Designing a minibinder for a mycobacterial twin-arginine translocation pathway signal protein

The binder covers a largely nonpolar surface where the target's helices meet its strands, with polar and charged groups around the rim. The target is a Mycobacteriaceae protein annotated as a twin-arginine translocation pathway signal, possibly just one domain of it. The binder has 73 residues, with an N-terminal loop and three helices. All structures here are computed, and all binding outcomes are predictions drawn from them, not measurements.

Target sequence: MAVGCAALMLTCGAGWLKFHDAQQREALMAGPEAVRAATESTIAMLSYSSDTVEGDLLPVRDQLTGDFRDSFTTLVNDVVIPSAREKKTFSTATVPAAASVSADSTHALVLVYVNQTTVIADDPPTDTASSVKVALERIDGRWLVSDFTPI

Starting binder: QHAAPSLLLLYFLVFKRYKELVKEAKSLSEDEMKEAIRRIVEEVFDELGMDDEYAIEMMQDAFVSALRRKRAQ

The two are predicted to dock like this:
Amino acid sequence: MAVGCAALMLTCGAGWLKFHDAQQREALMAGPEAVRAATESTIAMLSYSSDTVEGDLLPVRDQLTGDFRDSFTTLVNDVVIPSAREKKTFSTATVPAAASVSADSTHALVLVYVNQTTVIADDPPTDTASSVKVALERIDGRWLVSDFTPI
Amino acid sequence: QHAAPSLLLLYFLVFKRYKELVKEAKSLSEDEMKEAIRRIVEEVFDELGMDDEYAIEMMQDAFVSALRRKRAQ
């Protein structure tokens, strides 16, 4: 009786410690992983050509989650795609800098600096540079964007 | 460097208010909706400290065109 109880407690304790170590490792890697995800998603959301804008933007919804994904999907379908086609808009974005603001195993905040060049029809290119706070959630092992706010 | 918001961010900020307007403005004429959309765009630009009439008109045009397409369906 006593030996069986002790063996069970050691086995459960070892399993608990292994679980805790995995959680700490995920938390330590959350910052860098979330920064990469925020960078990639920001570039994807802001880069498209009038000729291919549906194929450029609709798949990006898979990198997003929650109410933000739904809003992005509706905004893109109702406003961005038709406007880009009608006005012959081309947009490309780069992220010269991004930094983790906070991160744990399930949530992250990333500061992203974005350069965007937009060309409408035959007009001269327009360049913008902005700072954005990107909120992310980790769902099924993937970092998905849940919010996108100006700073 | 004094950055301005990206075009996508402007779209999102206006879109949030546009969605609420469309839900509650089923009986408004197109002219009334154009004015309401203009007000929404101006509010967003004011909150961001932006004063750019060309950009305001561009945003208004995009959302008015979206509304026309939706009502035509």
């Amino acid at each position: 009786m006593a030996v069986g109880c002790a063996a069970l407690m050691l086995t459960c304790g070892a399993g608990w410690l292994k679980f805790h170590d995995a959680q700490q490792r995920e938390a330590l890697m959350a910052g860098p992983e979330a920064v990469r995800a925020a960078t990639e998603s920001t570039i994807a959301m802001l880069s498209y050509s009038s000729d291919t804008v549906e194929g450029d933007l609709l798949p990006v919804r898979d990198q997003l989650t929650g109410d933000f994904r739904d809003s992005f999907t509706t905004l893109v379908n109702d406003v961005v795609i038709p406007s880009a086609r009608e006005k012959k808009t081309f947009s490309t974005a780069t992220v010269p800098a991004a930094a983790s603001v906070s991160a744990d195993s399930t949530h992250a905040l990333v500061l992203v600096y974005v350069n965007q060049t937009t060309v409408i029809a035959d007009d001269p290119p327009t360049d913008t540079a902005s700072s954005v706070k990107v909120a992310l959630e980790r769902i099924d092992g993937r970092w998905l964007v849940s919010d996108f706010t100006p700073i | 460097q004094h950055a301005a918001p990206s075009l996508l961010l402007l779209y999102f900020l206006v879109f949030k208010r546009y969605k609420e307007l469309v839900k509650e403005a089923k009986s408004l004429s197109e002219d009334e909706m154009k004015e309401a959309i203009r007000r929404i765009v101006e509010e967003v630009f004011d909150e961001l400290g932006m004063d750019d009439e060309y950009a305001i008109e561009m945003m208004q045009d995009a959302f008015v065109s979206a509304l026309r397409r939706k009502r035509a369906q």

Each variant is made from, and compared with, the best design so far. Mutations always refer to the binder.

1. For binding to the target, A4V with L48W is predicted to be beneficial. In the loop, V4 forms a backbone hydrogen bond with target A129, which alanine only grazed. In helix 2, the broad ring of W48 reaches target P150 and I151, where leucine made no lasting contact. Either gain could be responsible, and both mutations are kept.

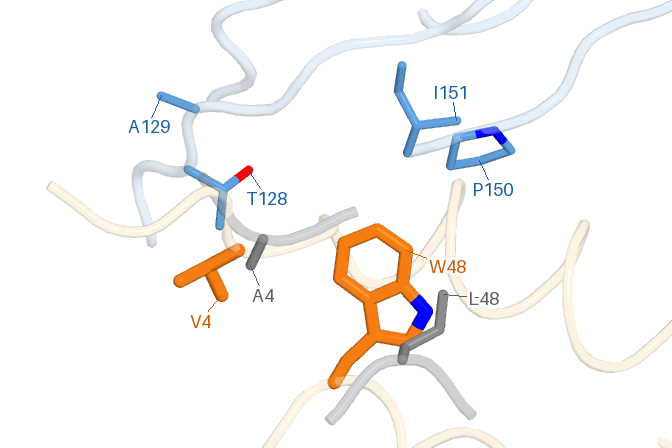
A4V and L48W beside target T128, A129, P150 and I151, with old side chains gray, new ones orange and target residues blue. Dashes in these pictures mark polar contacts in a single prediction; the text counts only contacts that most of the models share.

2. Adding F63L, R69S and K70Q is expected to make binding much weaker. Helix 3 loosens in three places: L63 hardly reaches the target patch of L75 and V79, S69 loses arginine's hold on target D78 and P82, and Q70 gives up a salt bridge to D78. The variant is discarded.

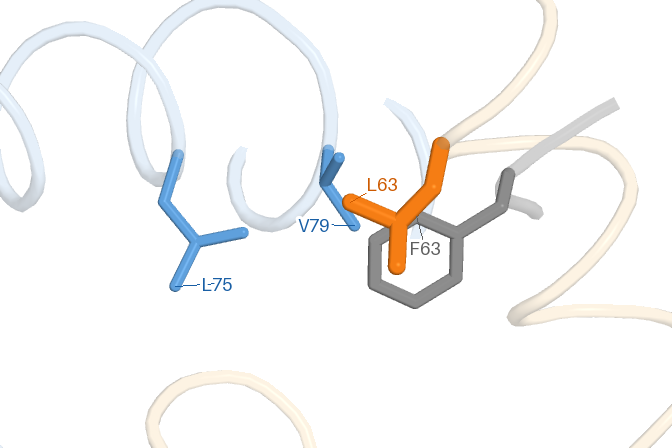
F63L beside target L75 and V79.

3. With Q1S, F12M and M58V, predicted affinity rises above the best design so far. The binder shifts, and in helix 1, M12 keeps target F68, F72 and L75 while trading F148 for S71. Flexible methionine may fit among these rings more easily than phenylalanine. V58 retains target I120 but loses K87, and position 1 stays free. All three are kept, with no single one isolated as the cause.

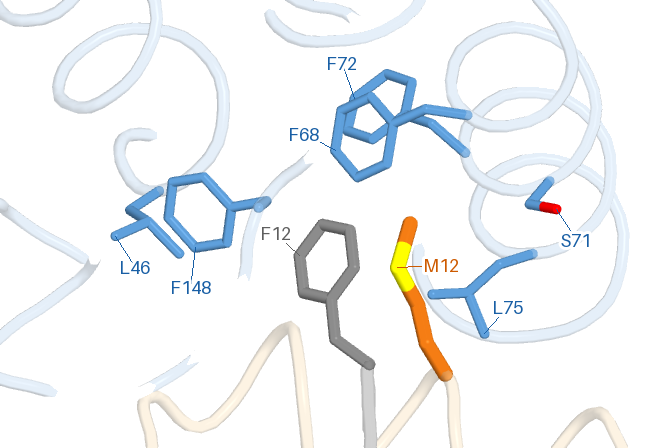
F12M among target L46, F68, S71, F72, L75 and F148.

4. For binding to the target, L8M is predicted to be beneficial. Leucine lay against target M45, L46, F72 and F148, whereas methionine lies against L46 and V80. The binder shifts again, and its loop gains hydrogen bonds to target Q116 and S130. The unbranched side chain may help by letting the loop settle. L8M is kept.

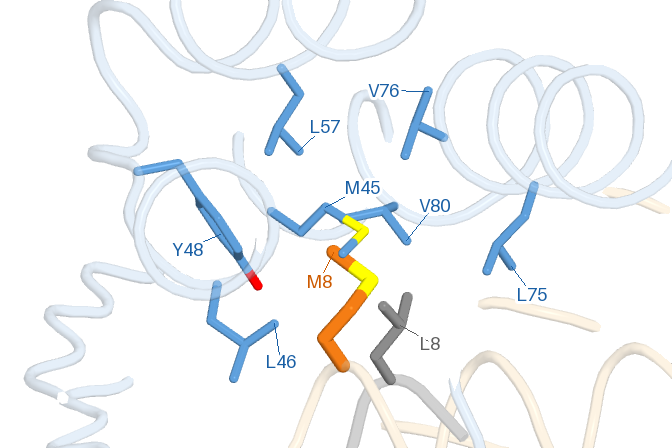
L8M near target M45, L46, Y48, L57 and V80.

5. Adding L7F and Y54F should leave predicted binding about the same. F7 keeps the backbone hydrogen bond to target Q116 and adds contact with I120. In helix 3, F54 replaces a hydrogen bond to target D123 with packing against I120 and D123. Gain and loss may cancel, and neither mutation is kept.

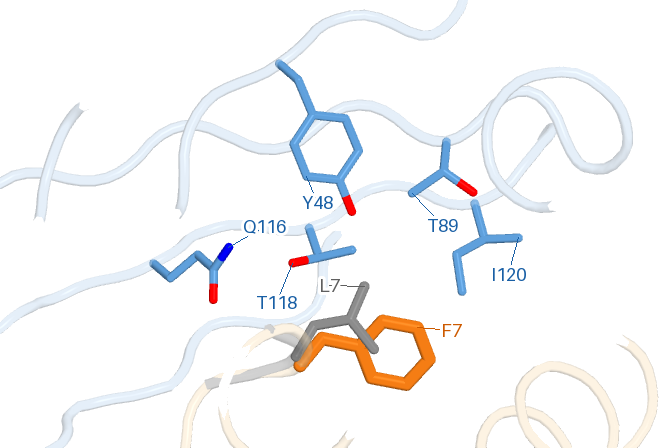
L7F near target Q116, T118 and I120.

6. The modelled affinity of the A3P, W48H variant stays roughly level. Proline, like alanine, only brushes target A129, while H48 loses target P150 and I151. The tryptophan contact therefore seems dispensable, although the design keeps A3 and W48.

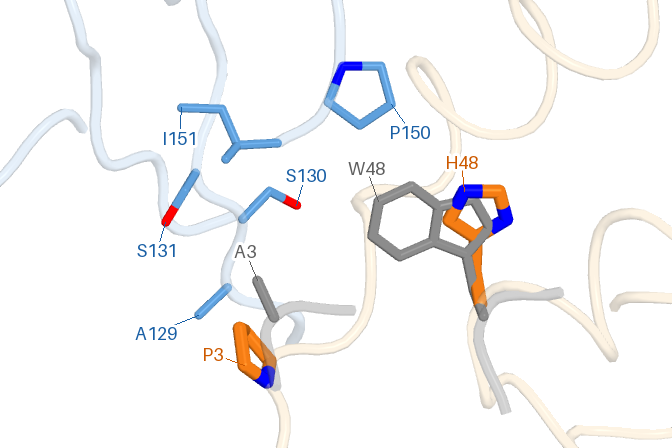
W48H and A3P near target A129, P150 and I151.

7. For binding to the target, the combination Y11I, Y54D and A62R is predicted to be detrimental. Tyrosine spanned target L75, V79 and V80 and hydrogen-bonded to S83, but the shorter I11 reaches only L75. D54 loses target D123, whose like charge may repel it, and R62 scarcely meets the target. None is kept.

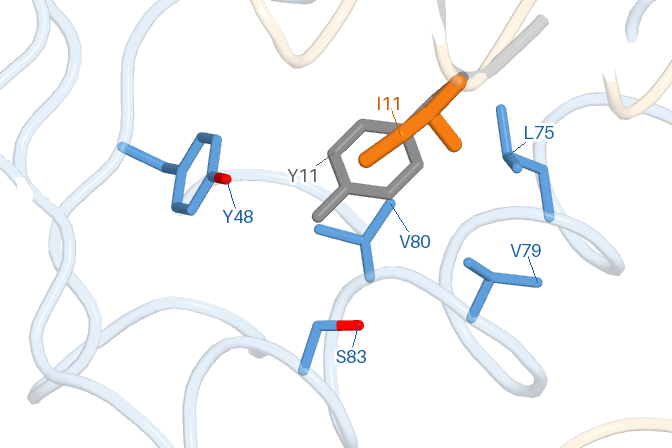
Y11I beside target L75, V79, V80 and S83.

8. Adding P5Y and M12F is expected to make binding weaker. Y5 gains packing on target S130, P150 and I151, plus a hydrogen bond to the I151 backbone, and F12 touches the same residues as methionine. Elsewhere, binder Y54 loses its bond to target D123, but the contacts do not clearly explain the decline. Both mutations are dropped.

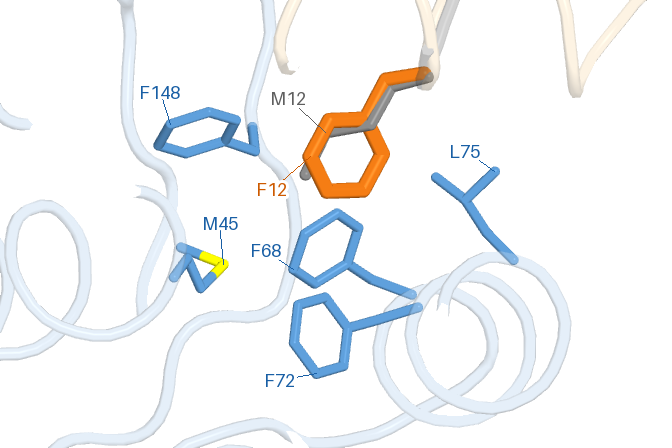
M12F among target M45, F68, F72, L75 and F148.

9. With Y11F, predicted affinity stays level with the best design so far. The ring still covers target L75, V79 and V80, and only the hydrogen bond to S83 disappears. This single mutation suggests that the hydroxyl contributes little. Tyrosine stays.

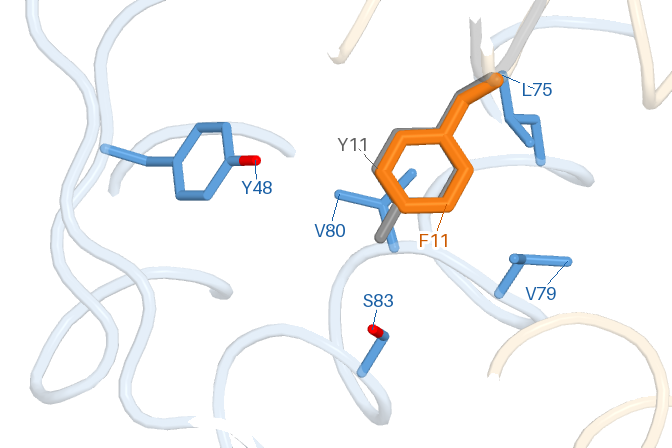
Y11F beside target L75, V79, V80 and S83.

10. For binding to the target, the set P5S, Y54Q and F63A is predicted to be strongly detrimental. No reliable bound arrangement emerges, so new contacts cannot be read. Removing the F63 ring from target L75 and V79 is a plausible cause, but the set also removes a loop proline and the tyrosine bonded to target D123. It is discarded.

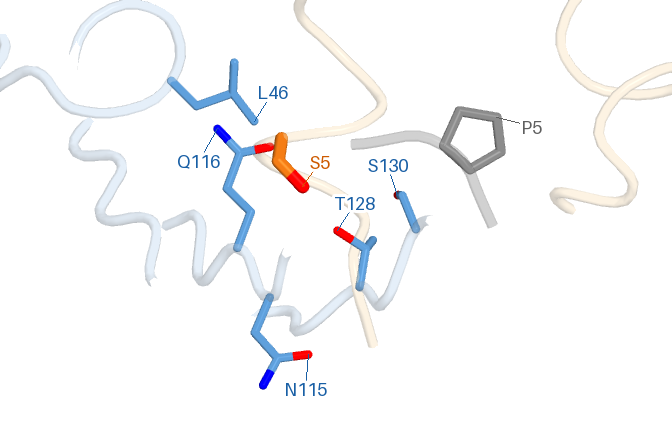
P5S near target Q116, T128 and S130, with the variant laid onto the earlier design's pose.

11. Adding A3L, V4K and Y54S is expected to make little difference to binding. L3 gains packing on target Y113 and A129. K4 keeps the backbone bond to A129 but loses target T128 and S130, while S54 still hydrogen-bonds to target D123. The loop seems to tolerate this exchange, and none of the three is kept.

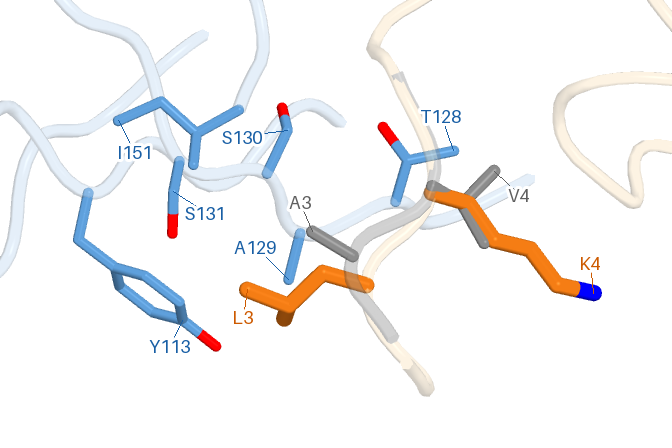
V4K and A3L near target Y113, T128, A129 and S130.

12. With L9M, F15L and F63H, predicted affinity sinks far below the best design so far. M9 adds target V132 to leucine's contacts with F148 and P150. However, L15 loses most of phenylalanine's packing on target S71, T74 and L75, and the more polar H63 leaves L75 and V79. The binder shifts and its loop loses bonds to target S130. Losing the two phenyl rings is the likely cost, and the set is dropped.

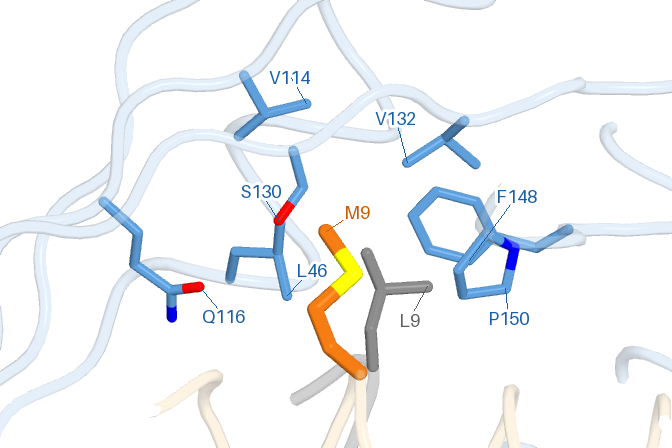
L9M near target S130, V132, F148 and P150.

13. For binding to the target, the combination V4G, L9M and Y54R is predicted to be beneficial. G4 loses packing on target T128 but keeps both backbone bonds, and binder H2 now pairs with the backbone of target D127 and A129, perhaps helped by glycine's flexibility. M9 extends leucine's reach to target S130 and V132. R54 turns the hydrogen bond to target D123 into a salt bridge and lies against I120. All three are kept and share the credit.

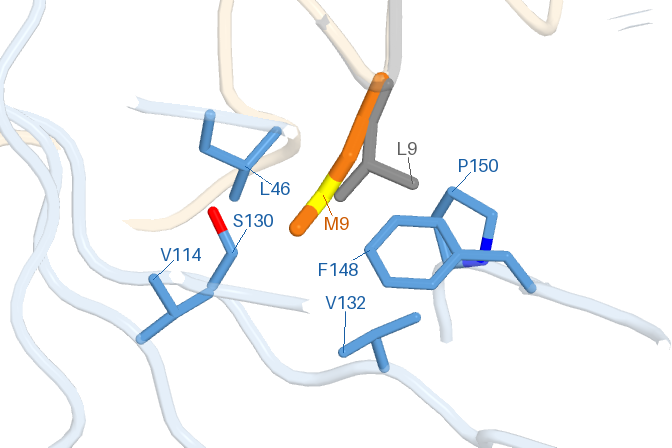
L9M near target L46, V114, S130, V132, F148 and P150.

14. Adding A3P, D46R and M59L should leave predicted binding about the same. Position 3 still only skims target A129, and binder positions 46 and 59 have no lasting target contact before or after. Backbone bonds to target Q116 and S130 lapse without evident cost. None of the mutations is kept.

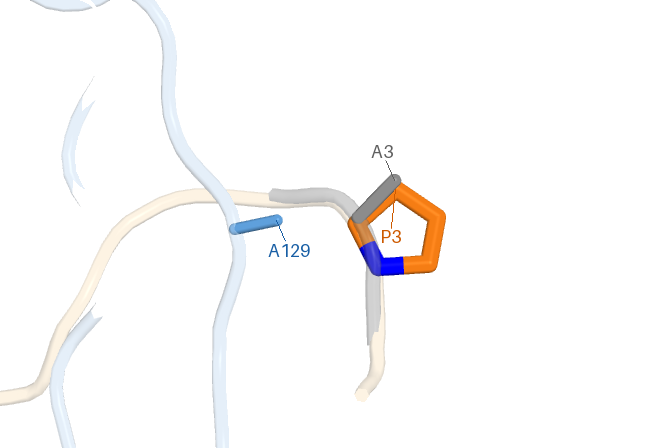
A3P beside target A129.

15. The modelled affinity of the M12N, A66Q, R69Y variant falls far below the best design so far. N12 hydrogen-bonds to target D147 and the F148 backbone but abandons F72 and L75, probably a poor trade in so nonpolar a site. Y69 loses target D78 and P82, and Q66, like alanine, makes only glancing contact. The binder shifts, and the variant is discarded.

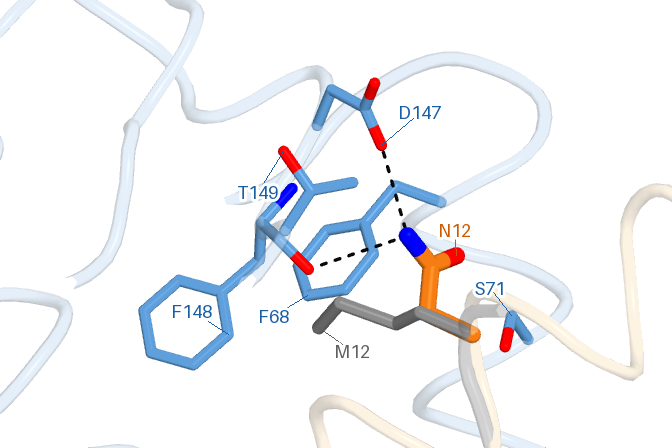
M12N near target F68, S71, D147 and F148, with the old binder laid onto the new pose.

16. For binding to the target, Y11F with A55V is predicted to be neutral. F11 again keeps target L75, V79 and V80 without the bond to S83, and position 55 stays clear of the target. Neither is kept.

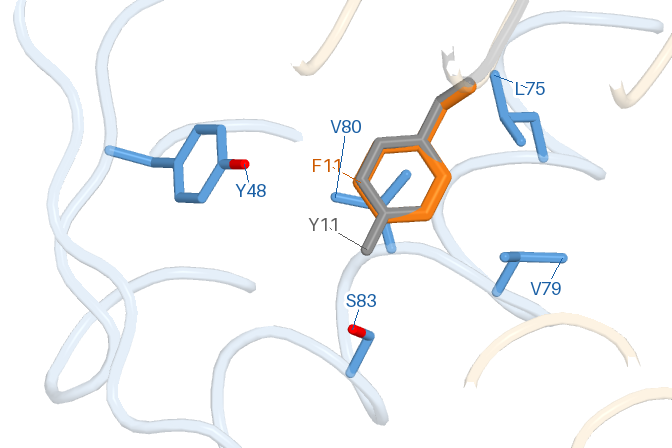
Y11F next to target L75, V79, V80 and S83.

17. Adding P5T and R69F is expected to make binding weaker. T5, like proline, touches the target only lightly, but binder H2 loses its backbone pairing with target D127 and A129. F69 loses arginine's hydrogen bond to the target D78 backbone and its contact with P82. Either loss could account for the result, and both mutations are dropped.

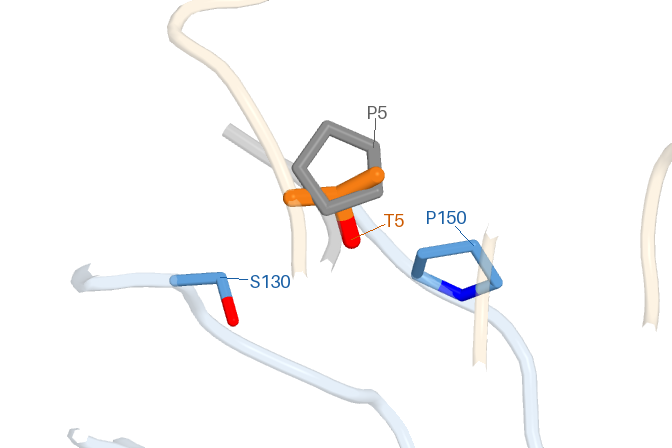
P5T near target S130 and P150.

The best design overall is variant 13, which carries Q1S, A4G, L8M, L9M, F12M, L48W, Y54R and M58V. Its predicted binding is far better than that of the starting binder, and its interface is modelled with confidence.

Final binder: SHAGPSLMMLYMLVFKRYKELVKEAKSLSEDEMKEAIRRIVEEVFDEWGMDDERAIEVMQDAFVSALRRKRAQ

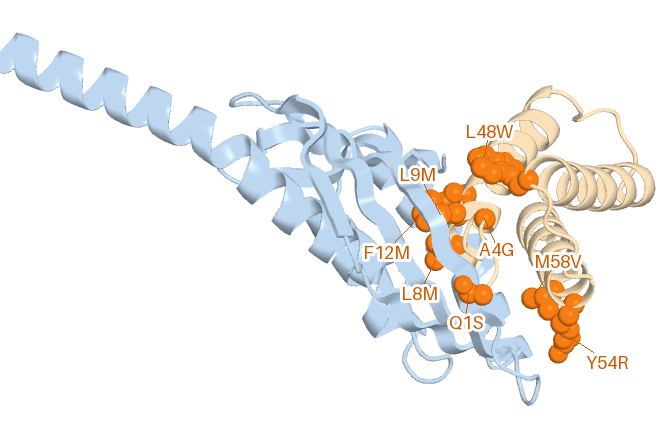
The final complex, with the target pale blue, the binder pale orange and side chains that differ from the start as orange spheres.

The predictions favor a nonpolar helix 1 at the center of the interface. Methionine suits binder position 8 against target L46, L57 and V80, position 9 against V132, F148 and P150, and position 12 against F68, F72 and L75, although only L8M is tested alone. Position 11 does equally well with tyrosine or phenylalanine over target V79 and V80, and F15 covers target S71, T74 and L75.

Around this center, the predictions favor a loop that pairs its backbone with the target strand from D127 to S130, with glycine at position 4 and proline retained at 5. Helix 3 does best with arginine at 54 facing target D123, phenylalanine at 63 over V79, and arginine at 69 beside D78 and P82. Positions 3, 46, 48, 55 and 59 appear tolerant.

The changes to avoid are a polar residue at 12, loss of the ring at 11 or 15, an acid at 54, and replacement of P5, F63 or R69. Each appears only alongside other mutations, but every variant containing one is predicted to bind more weakly.